# Fitting a helical minibinder to a bacterial Cache domain

This site on a bacterial Single Cache domain-containing protein mixes greasy side chains with lysines, aspartates and exposed loop backbone. The chemical problem is to cover the nonpolar surface without stranding the polar groups around it. All structures and binding effects here are computed, and none is measured.

Target sequence: MSKIALRIIGLAAAMALSTTAFAQEVGTAAEAQALVKKAIAHYKAAGKDKACADFAGAGEYQFKDLYVFVQQLDGNMICHGKNPALNGKNLSGLKDSDGIAFVAQFIDLVKTKGSGWVDYKWVNAGTKKIEPKSSYVEKGDGETFIGAGIYKP

Starting minibinder, 73 residues: DRYRRRIERVYRRYRRRIRRLLEEQGEDPDDFLEQFDRAFEKYIERIDDEDSESAADNLILYLEIIFAILQSD

Predicted starting complex, target first:
């Protein structure tokens, strides 16, 4: 058994622990889409106040790095599951660091196709970096839509 | 010209606040602030091609959101 083989085994164990610490809690596209559909059903069944409270709390609507947001078709944020400071603000004019008007794209997509994915840049609170993000948005109850996003590797 | 000075003041204010916030959280702010500065440089280039009347308001909104997200940890 060579000295290189022993060091590789040790490095692999250390790397496994390190990657577990850095790679935890990344949501998938399928999970984000499923979460949005579940959130739409819940918003419709429980109403705004109850659903928004559930979306903001620890539980089934915040897992891994996933959360939902509920927004009006005019761009007003109804409730943001992670950042309640956004509630009540009109985001229709918002552009990301590349100049992409991603909220306007959400609204257009919901109005024309009912659902879909939009790519943009967003701050990841966990990494403290501006990272590529893709959000699934879908028309909800009345004049609302619900979305959830994933950070792209 | 007047919009540019306002935009630059808003940018510098939030840059200081973000640096302070990240340092208070035990984070190294340099990597984030490099991204932040690069985004602002691109933003400044774009305002020559856009309606600058709304440009300052959109920047303020974007910076408020970034700051709120960074605080949420």
């Amino acid at each position: 058994m060579s000295k290189i083989a022993l060091r590789i085994i040790g490095l692999a164990a250390a790397m496994a622990l390190s990657t577990t610490a850095f790679a935890q809690e990344v949501g998938t596209a399928a999970e984000a889409q499923a979460l949005v559909k579940k959130a739409i059903a819940h918003y419709k069944a429980a109403g705004k106040d109850k659903a928004c409270a559930d979306f903001a709390g620890a539980g089934e609507y915040q897992f891994k790095d996933l959360y939902v947001f509920v927004q009006q078709l005019d761009g007003n944020m109804i409730c943001h599951g992670k950042n309640p400071a956004l509630n009540g603000k009109n985001l229709s004019g918002l552009k990301d660091s590349d100049g992409i008007a991603f909220v306007a794209q959400f609204i257009d997509l919901v109005k024309t196709k009912g659902s879909g994915w939009v790519d943009y840049k967003w701050v990841n609170a966990g990494t403290k970096k501006i990272e590529p993000k893709s959000s699934y948005v879908e028309k909800g109850d009345g004049e609302t839509f619900i979305g959830a996003g994933i950070y792209k590797p | 010209d007047r919009y540019r000075r306002r935009i630059e003041r808003v940018y510098r204010r939030y840059r200081r606040r973000i640096r302070r916030l990240l340092e208070e959280q035990g984070e190294d702010p340099d990597d984030f602030l490099e991204q932040f500065d690069r985004a602002f440089e691109k933003y400044i280039e774009r305002i020559d091609d856009e309606d600058s009347e709304s440009a300052a308001d959109n920047l303020i909104l974007y910076l408020e959101i970034i700051f709120a997200i960074l605080q949420s940890d």

Each candidate changes the binder relative to the baseline, the best design so far.

## Candidate 1: Gln35 to Arg, Leu70 to Trp

This pair is predicted to impair binding severely. In the baseline, Gln35 on helix 2 hydrogen-bonds to the backbone of target Ile130, while Leu70 on helix 3 rests against target Val123 and Lys128. The variant cannot be placed reliably, so neither change can be singled out. Both are dropped.

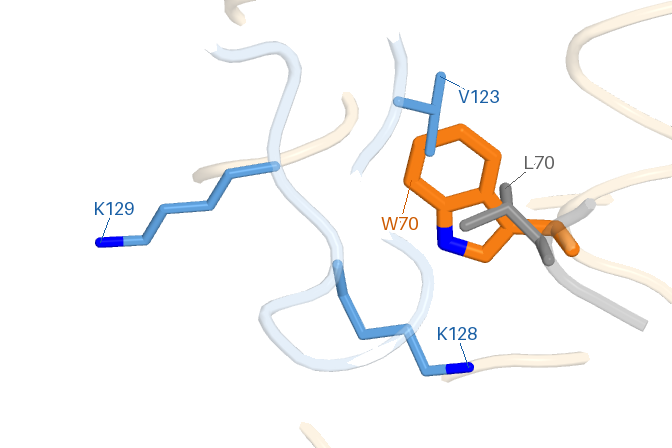
Leu70 to Trp, overlaid on the earlier pose near Val123, Lys128 and Lys129, with the old side chain gray, the new one orange and target residues blue. Only one of the repeated predictions is pictured each time, with dashes for its possible hydrogen bonds; the description keeps to bonds found in a majority of the models.

## Candidate 2: Glu27 to Asp

For Glu27 to Asp, the model returns essentially unaltered binding. The shorter loop residue still touches target Lys128 and adds a salt bridge to it. Exposed ion pairs compete with water, which may explain the lack of gain. Glu27 stays.

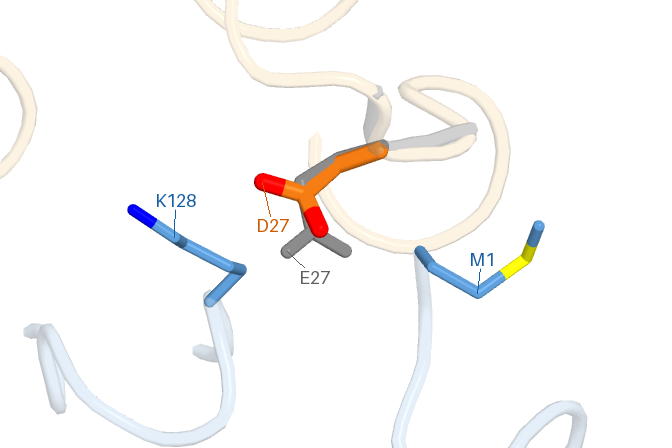
Glu27 to Asp, with target Met1 and Lys128.

## Candidate 3: Arg46 to Leu, Ile69 to Asn

Together these are expected to make little difference to binding. On helix 2, Leu46 only grazes the loop where arginine met target Gly99. On helix 3, Asn69 keeps isoleucine's contacts with target Trp122 and Val123, loses Ala125 and hydrogen-bonds to Asn83. The effects could be small or offsetting, and neither change is kept.

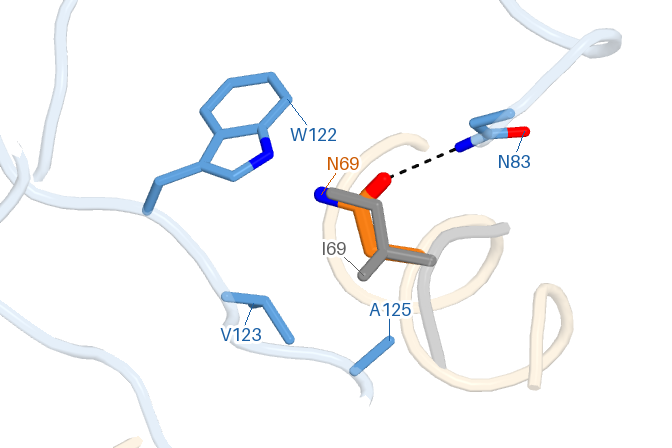
Ile69 to Asn, among target Asn83, Trp122, Val123 and Ala125.

## Candidate 4: Gln25 to Arg, Asp31 to His

The computed call on this pair is neutral. Arg25 on helix 1 replaces a hydrogen bond to target Lys128 with a like charge nearby, and His31 on helix 2 reduces a salt bridge with target Lys129 to simple contact. Binder Glu27 now pairs with Lys128, perhaps compensating. The baseline stands.

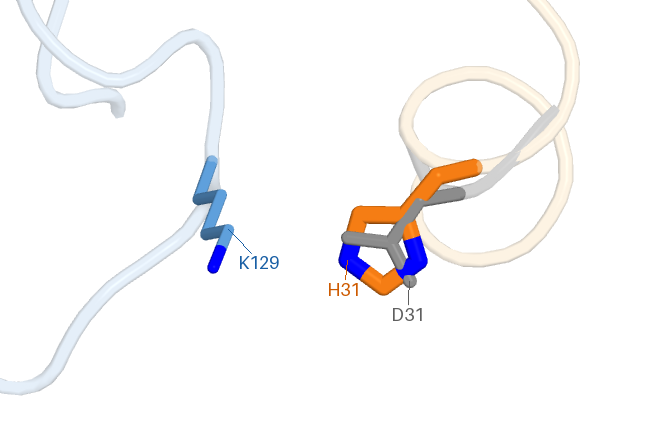
Asp31 to His, beside target Lys129.

## Candidate 5: Lys42 to Ile

Lys42 to Ile is worth a look, because it leaves predicted binding about level. This helix 2 residue trades its salt bridge with target Asp98 for plain contact, so that ion pair seems dispensable. With nothing gained, Lys42 remains.

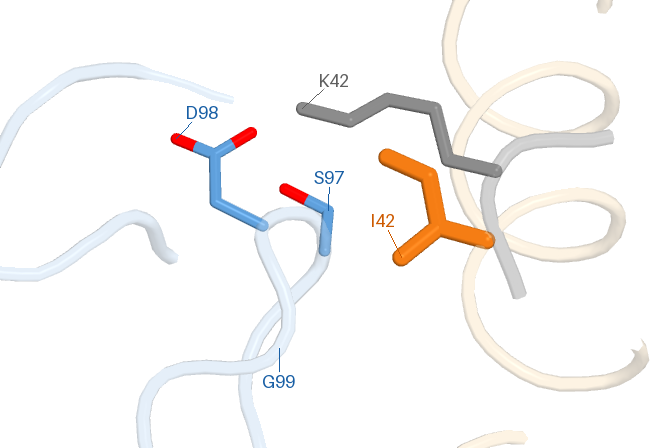
Lys42 to Ile, facing target Ser97, Asp98 and Gly99.

## Candidate 6: Gln35 to Arg

For Gln35 to Arg alone, the model predicts impaired binding. Arginine loses the hydrogen bond to the backbone of target Ile130 and hardly reaches that residue. A compact amide apparently suits this strand better than a long cation. The change is rejected, and it may account for part of the larger loss in candidate 1.

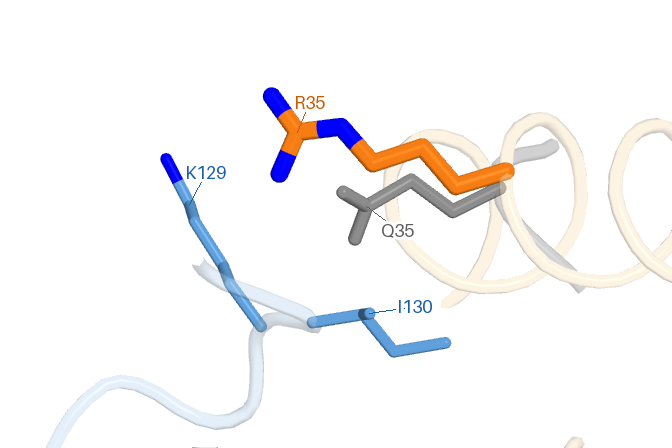
Gln35 to Arg, near target Lys129 and Ile130.

## Candidate 7: Ala68 to Leu

Ala68 to Leu is predicted to improve binding, and by a large margin. Alanine on helix 3 scarcely meets target Asn83, whereas leucine reaches Ala85 in a target helix. Although helix 2 contacts also shift, the likeliest explanation is that leucine covers nonpolar surface that alanine left open. This becomes the baseline.

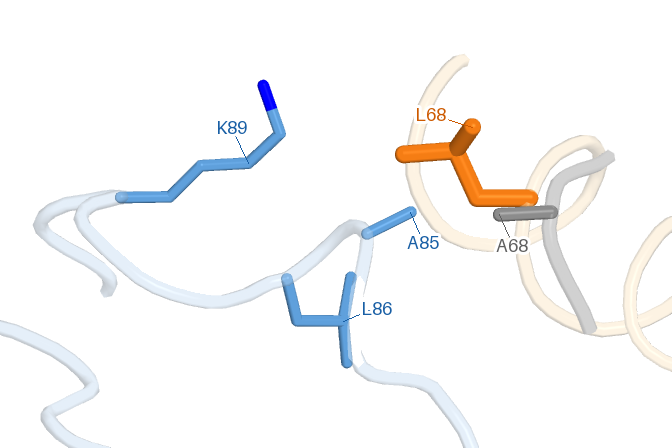
Ala68 to Leu, with target Ala85, Leu86 and Lys89.

## Candidate 8: Glu64 to Asn, Ile65 to Val

These helix 3 changes are judged neutral for predicted binding. Asn64 makes a hydrogen bond to target Lys89 where glutamate made a salt bridge. Val65, like isoleucine, lies against target Leu86 and Trp122. The pair is not adopted.

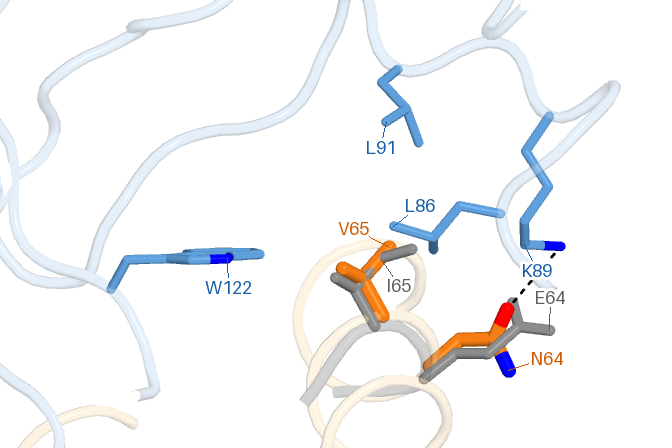
Glu64 to Asn and Ile65 to Val, near target Leu86, Lys89, Leu91 and Trp122.

## Candidate 9: Ile65 to Val

Ile65 to Val alone deserves attention, because it improves predicted binding. Valine retains target Leu86 and Trp122 and adds Leu94. The smaller side chain may let the helix settle differently: binder Ser72 now meets target Asn83, while binder Asn58 loses its hydrogen bond to the backbone of target Gly93.

Val65 joins the baseline. Since it brought no gain alongside Asn64, the charge on Glu64 is probably useful.

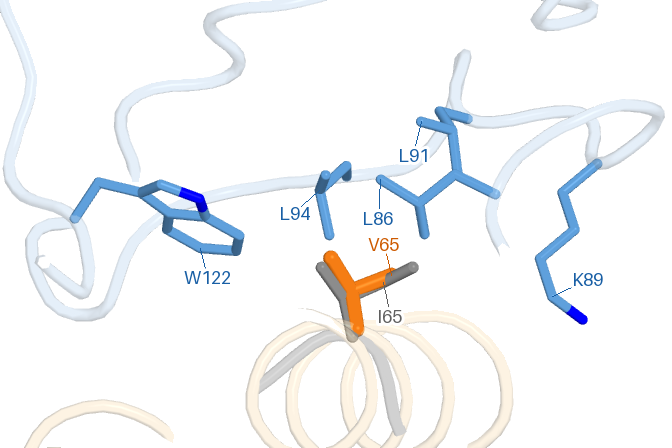
Ile65 to Val, among target Leu86, Lys89, Leu91, Leu94 and Trp122.

## Candidate 10: Tyr3 to Trp

The model leaves binding much the same with Tyr3 to Trp. Neither ring on helix 1 makes lasting contact with the target, so the extra aromatic surface has nothing there to cover. Tyr3 stays.

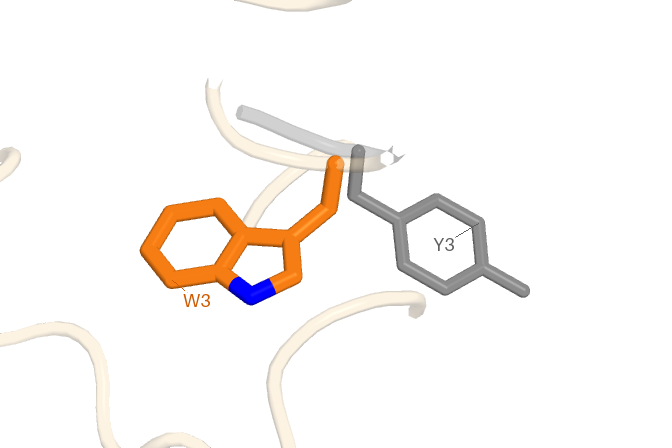
Tyr3 to Trp, with no target residue close enough to draw.

## Candidate 11: Asn58 to Leu

Asn58 to Leu is expected to impair binding. Both side chains on helix 3 touch target Gly93, but leucine has no polar group to offer that loop's backbone. The contacts of binder Val65 with target Leu94 and binder Ser72 with target Asn83 also disappear, suggesting a shifted fit. Asn58 is retained.

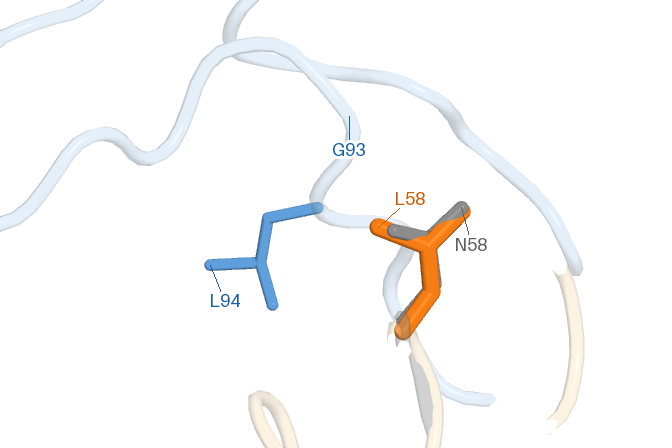
Asn58 to Leu, beside target Gly93 and Leu94.

## Candidate 12: Tyr43 to Leu

On Tyr43 to Leu, the predicted verdict is neutral. Tyrosine on helix 2 spans target Lys95, Asp96 and Ser97, while leucine reaches only Ser97. A restored salt bridge from binder Glu50 to target Lys95 may offset the loss. The baseline is unchanged.

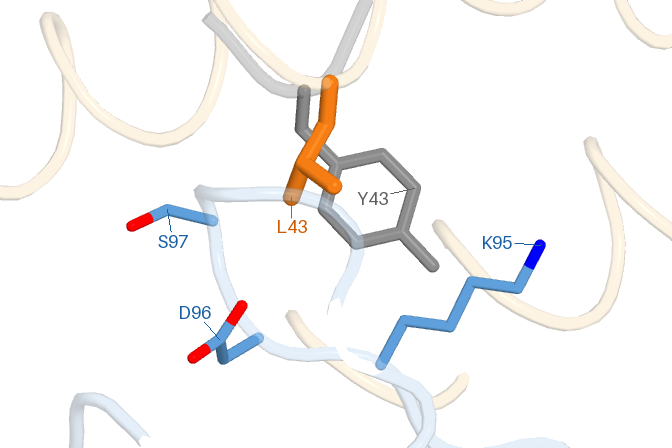
Tyr43 to Leu, along target Lys95, Asp96 and Ser97.

## Candidate 13: Ile69 to Asp, Ser72 to Ala

This helix 3 pair merits a look, because it is predicted to improve binding. Ile69 leaned on target Asn83, Trp122 and Val123; aspartate instead hydrogen-bonds to Asn83 and Trp122. Ala72 gives up serine's hydrogen bond to Asn83 but stays in contact. Nearby, the backbone of binder Leu68 bonds to Asn83, and binder Ile66 meets Trp122 and Val123.

A better polar network is a plausible cause, though neither change is tested alone. Both enter the baseline.

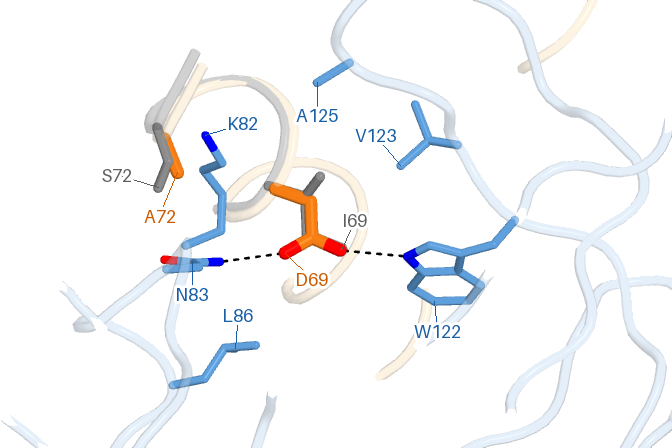
Ile69 to Asp and Ser72 to Ala, near target Lys82, Asn83, Leu86, Trp122, Val123 and Ala125.

## Candidate 14: Lys42 to Arg

Modelled binding is about the same with Lys42 to Arg. Arginine keeps the salt bridge to target Asp98, adds a hydrogen bond to Ser97 and avoids lysine's close approach to target Lys121. As in candidate 5, the position seems tolerant. Lys42 stays.

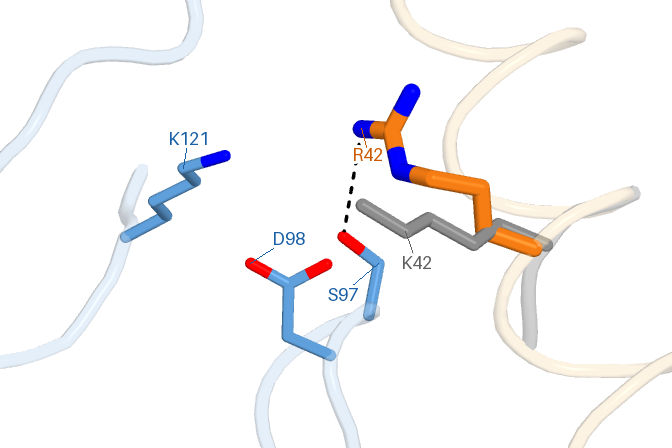
Lys42 to Arg, with target Ser97, Asp98 and Lys121.

## Candidate 15: Asn58 to Glu

Asn58 to Glu makes little difference to predicted binding. Glutamate still touches target Gly93 and adds a salt bridge to Lys95, though binder Arg46 now brings a like charge near that lysine. Set beside the leucine result, this suggests that polarity matters more here than charge. The change is not kept.

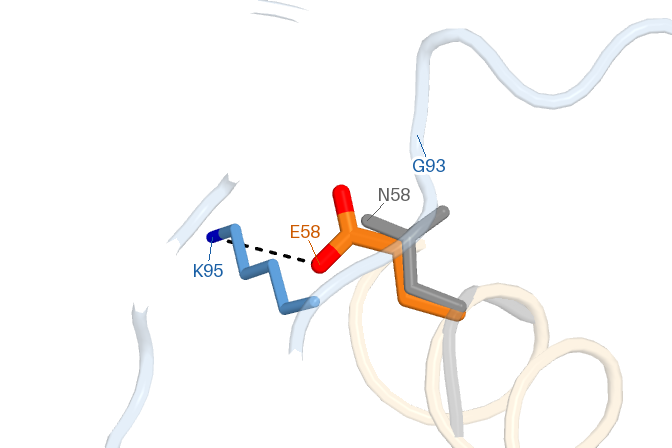
Asn58 to Glu, near target Gly93 and Lys95.

## Candidate 16: Glu27 to Asp

Evaluated on the current baseline, Glu27 to Asp is again predicted to be neutral. Aspartate once more adds a salt bridge to the existing contact with target Lys128, without evident benefit. Glu27 remains.

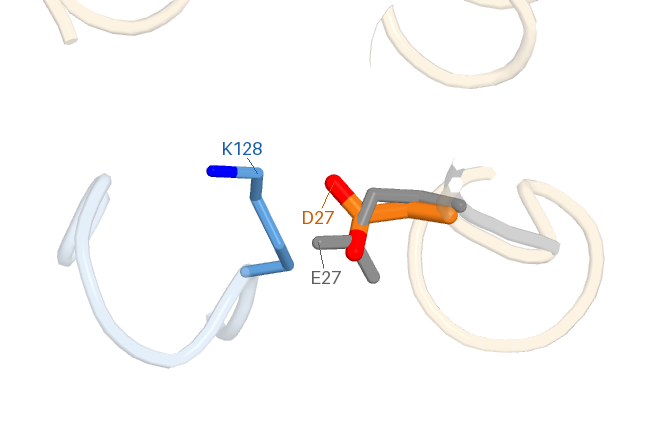
Glu27 to Asp, beside target Lys128.

## Candidate 17: Lys42 to Leu, Tyr62 to Val

This pair is of interest because predicted binding hardly moves. Leu42 exchanges the salt bridge with target Asp98 for contact with Ser97. On helix 3, Val62 keeps tyrosine's contact with target Trp122 but meets Leu94 instead of Asp96. Binder Tyr43 gains hydrogen bonds to the backbone of target Lys95 and Ser97, possibly compensating. Neither change is adopted.

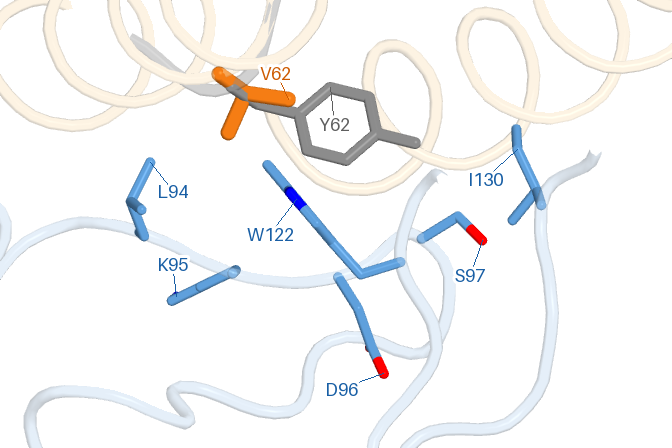
Tyr62 to Val, among target Leu94, Lys95, Asp96, Ser97, Trp122 and Ile130.

## What this target wants

The best design is candidate 13, carrying Val65, Leu68, Asp69 and Ala72. Its modelled interface is confident, and its predicted binding is far better than the starting design's.

Final sequence: DRYRRRIERVYRRYRRRIRRLLEEQGEDPDDFLEQFDRAFEKYIERIDDEDSESAADNLILYLEVIFLDLQAD

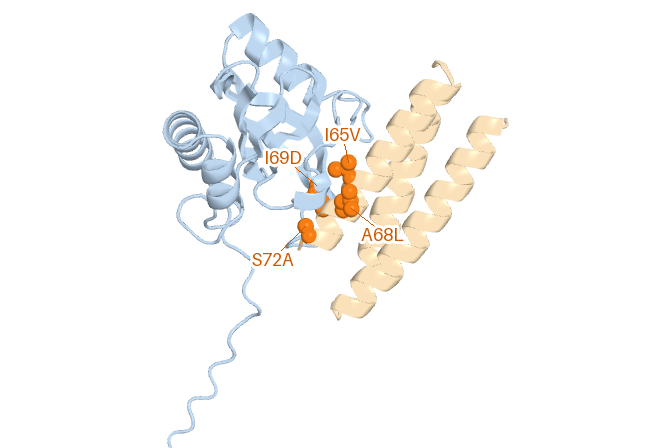
The final complex, with the target pale blue, the binder pale orange and side chains that differ from the start as orange spheres.

The predictions favor a nonpolar face on binder helix 3, with leucine at 68 over target Ala85 and Leu86, and a compact valine at 65 against Leu86, Leu94 and Trp122. Binder Leu61, Ile66, Leu70 and Phe32 extend that coverage, though none is varied alone.

Around this core, they favor well-placed polar groups on the binder: glutamine at 35 for the backbone of target Ile130, probably glutamate at 64 for Lys89, and aspartate at 69, together with alanine at 72, beside Asn83 and Trp122. Position 58 appears to need a polar side chain.

Binder positions 27, 42 and 43 tolerate the changes tried, and extra salt bridges at 27 or 58 bring no predicted gain. The models argue against leucine at 58 and arginine at 35, especially when the latter comes with tryptophan at 70.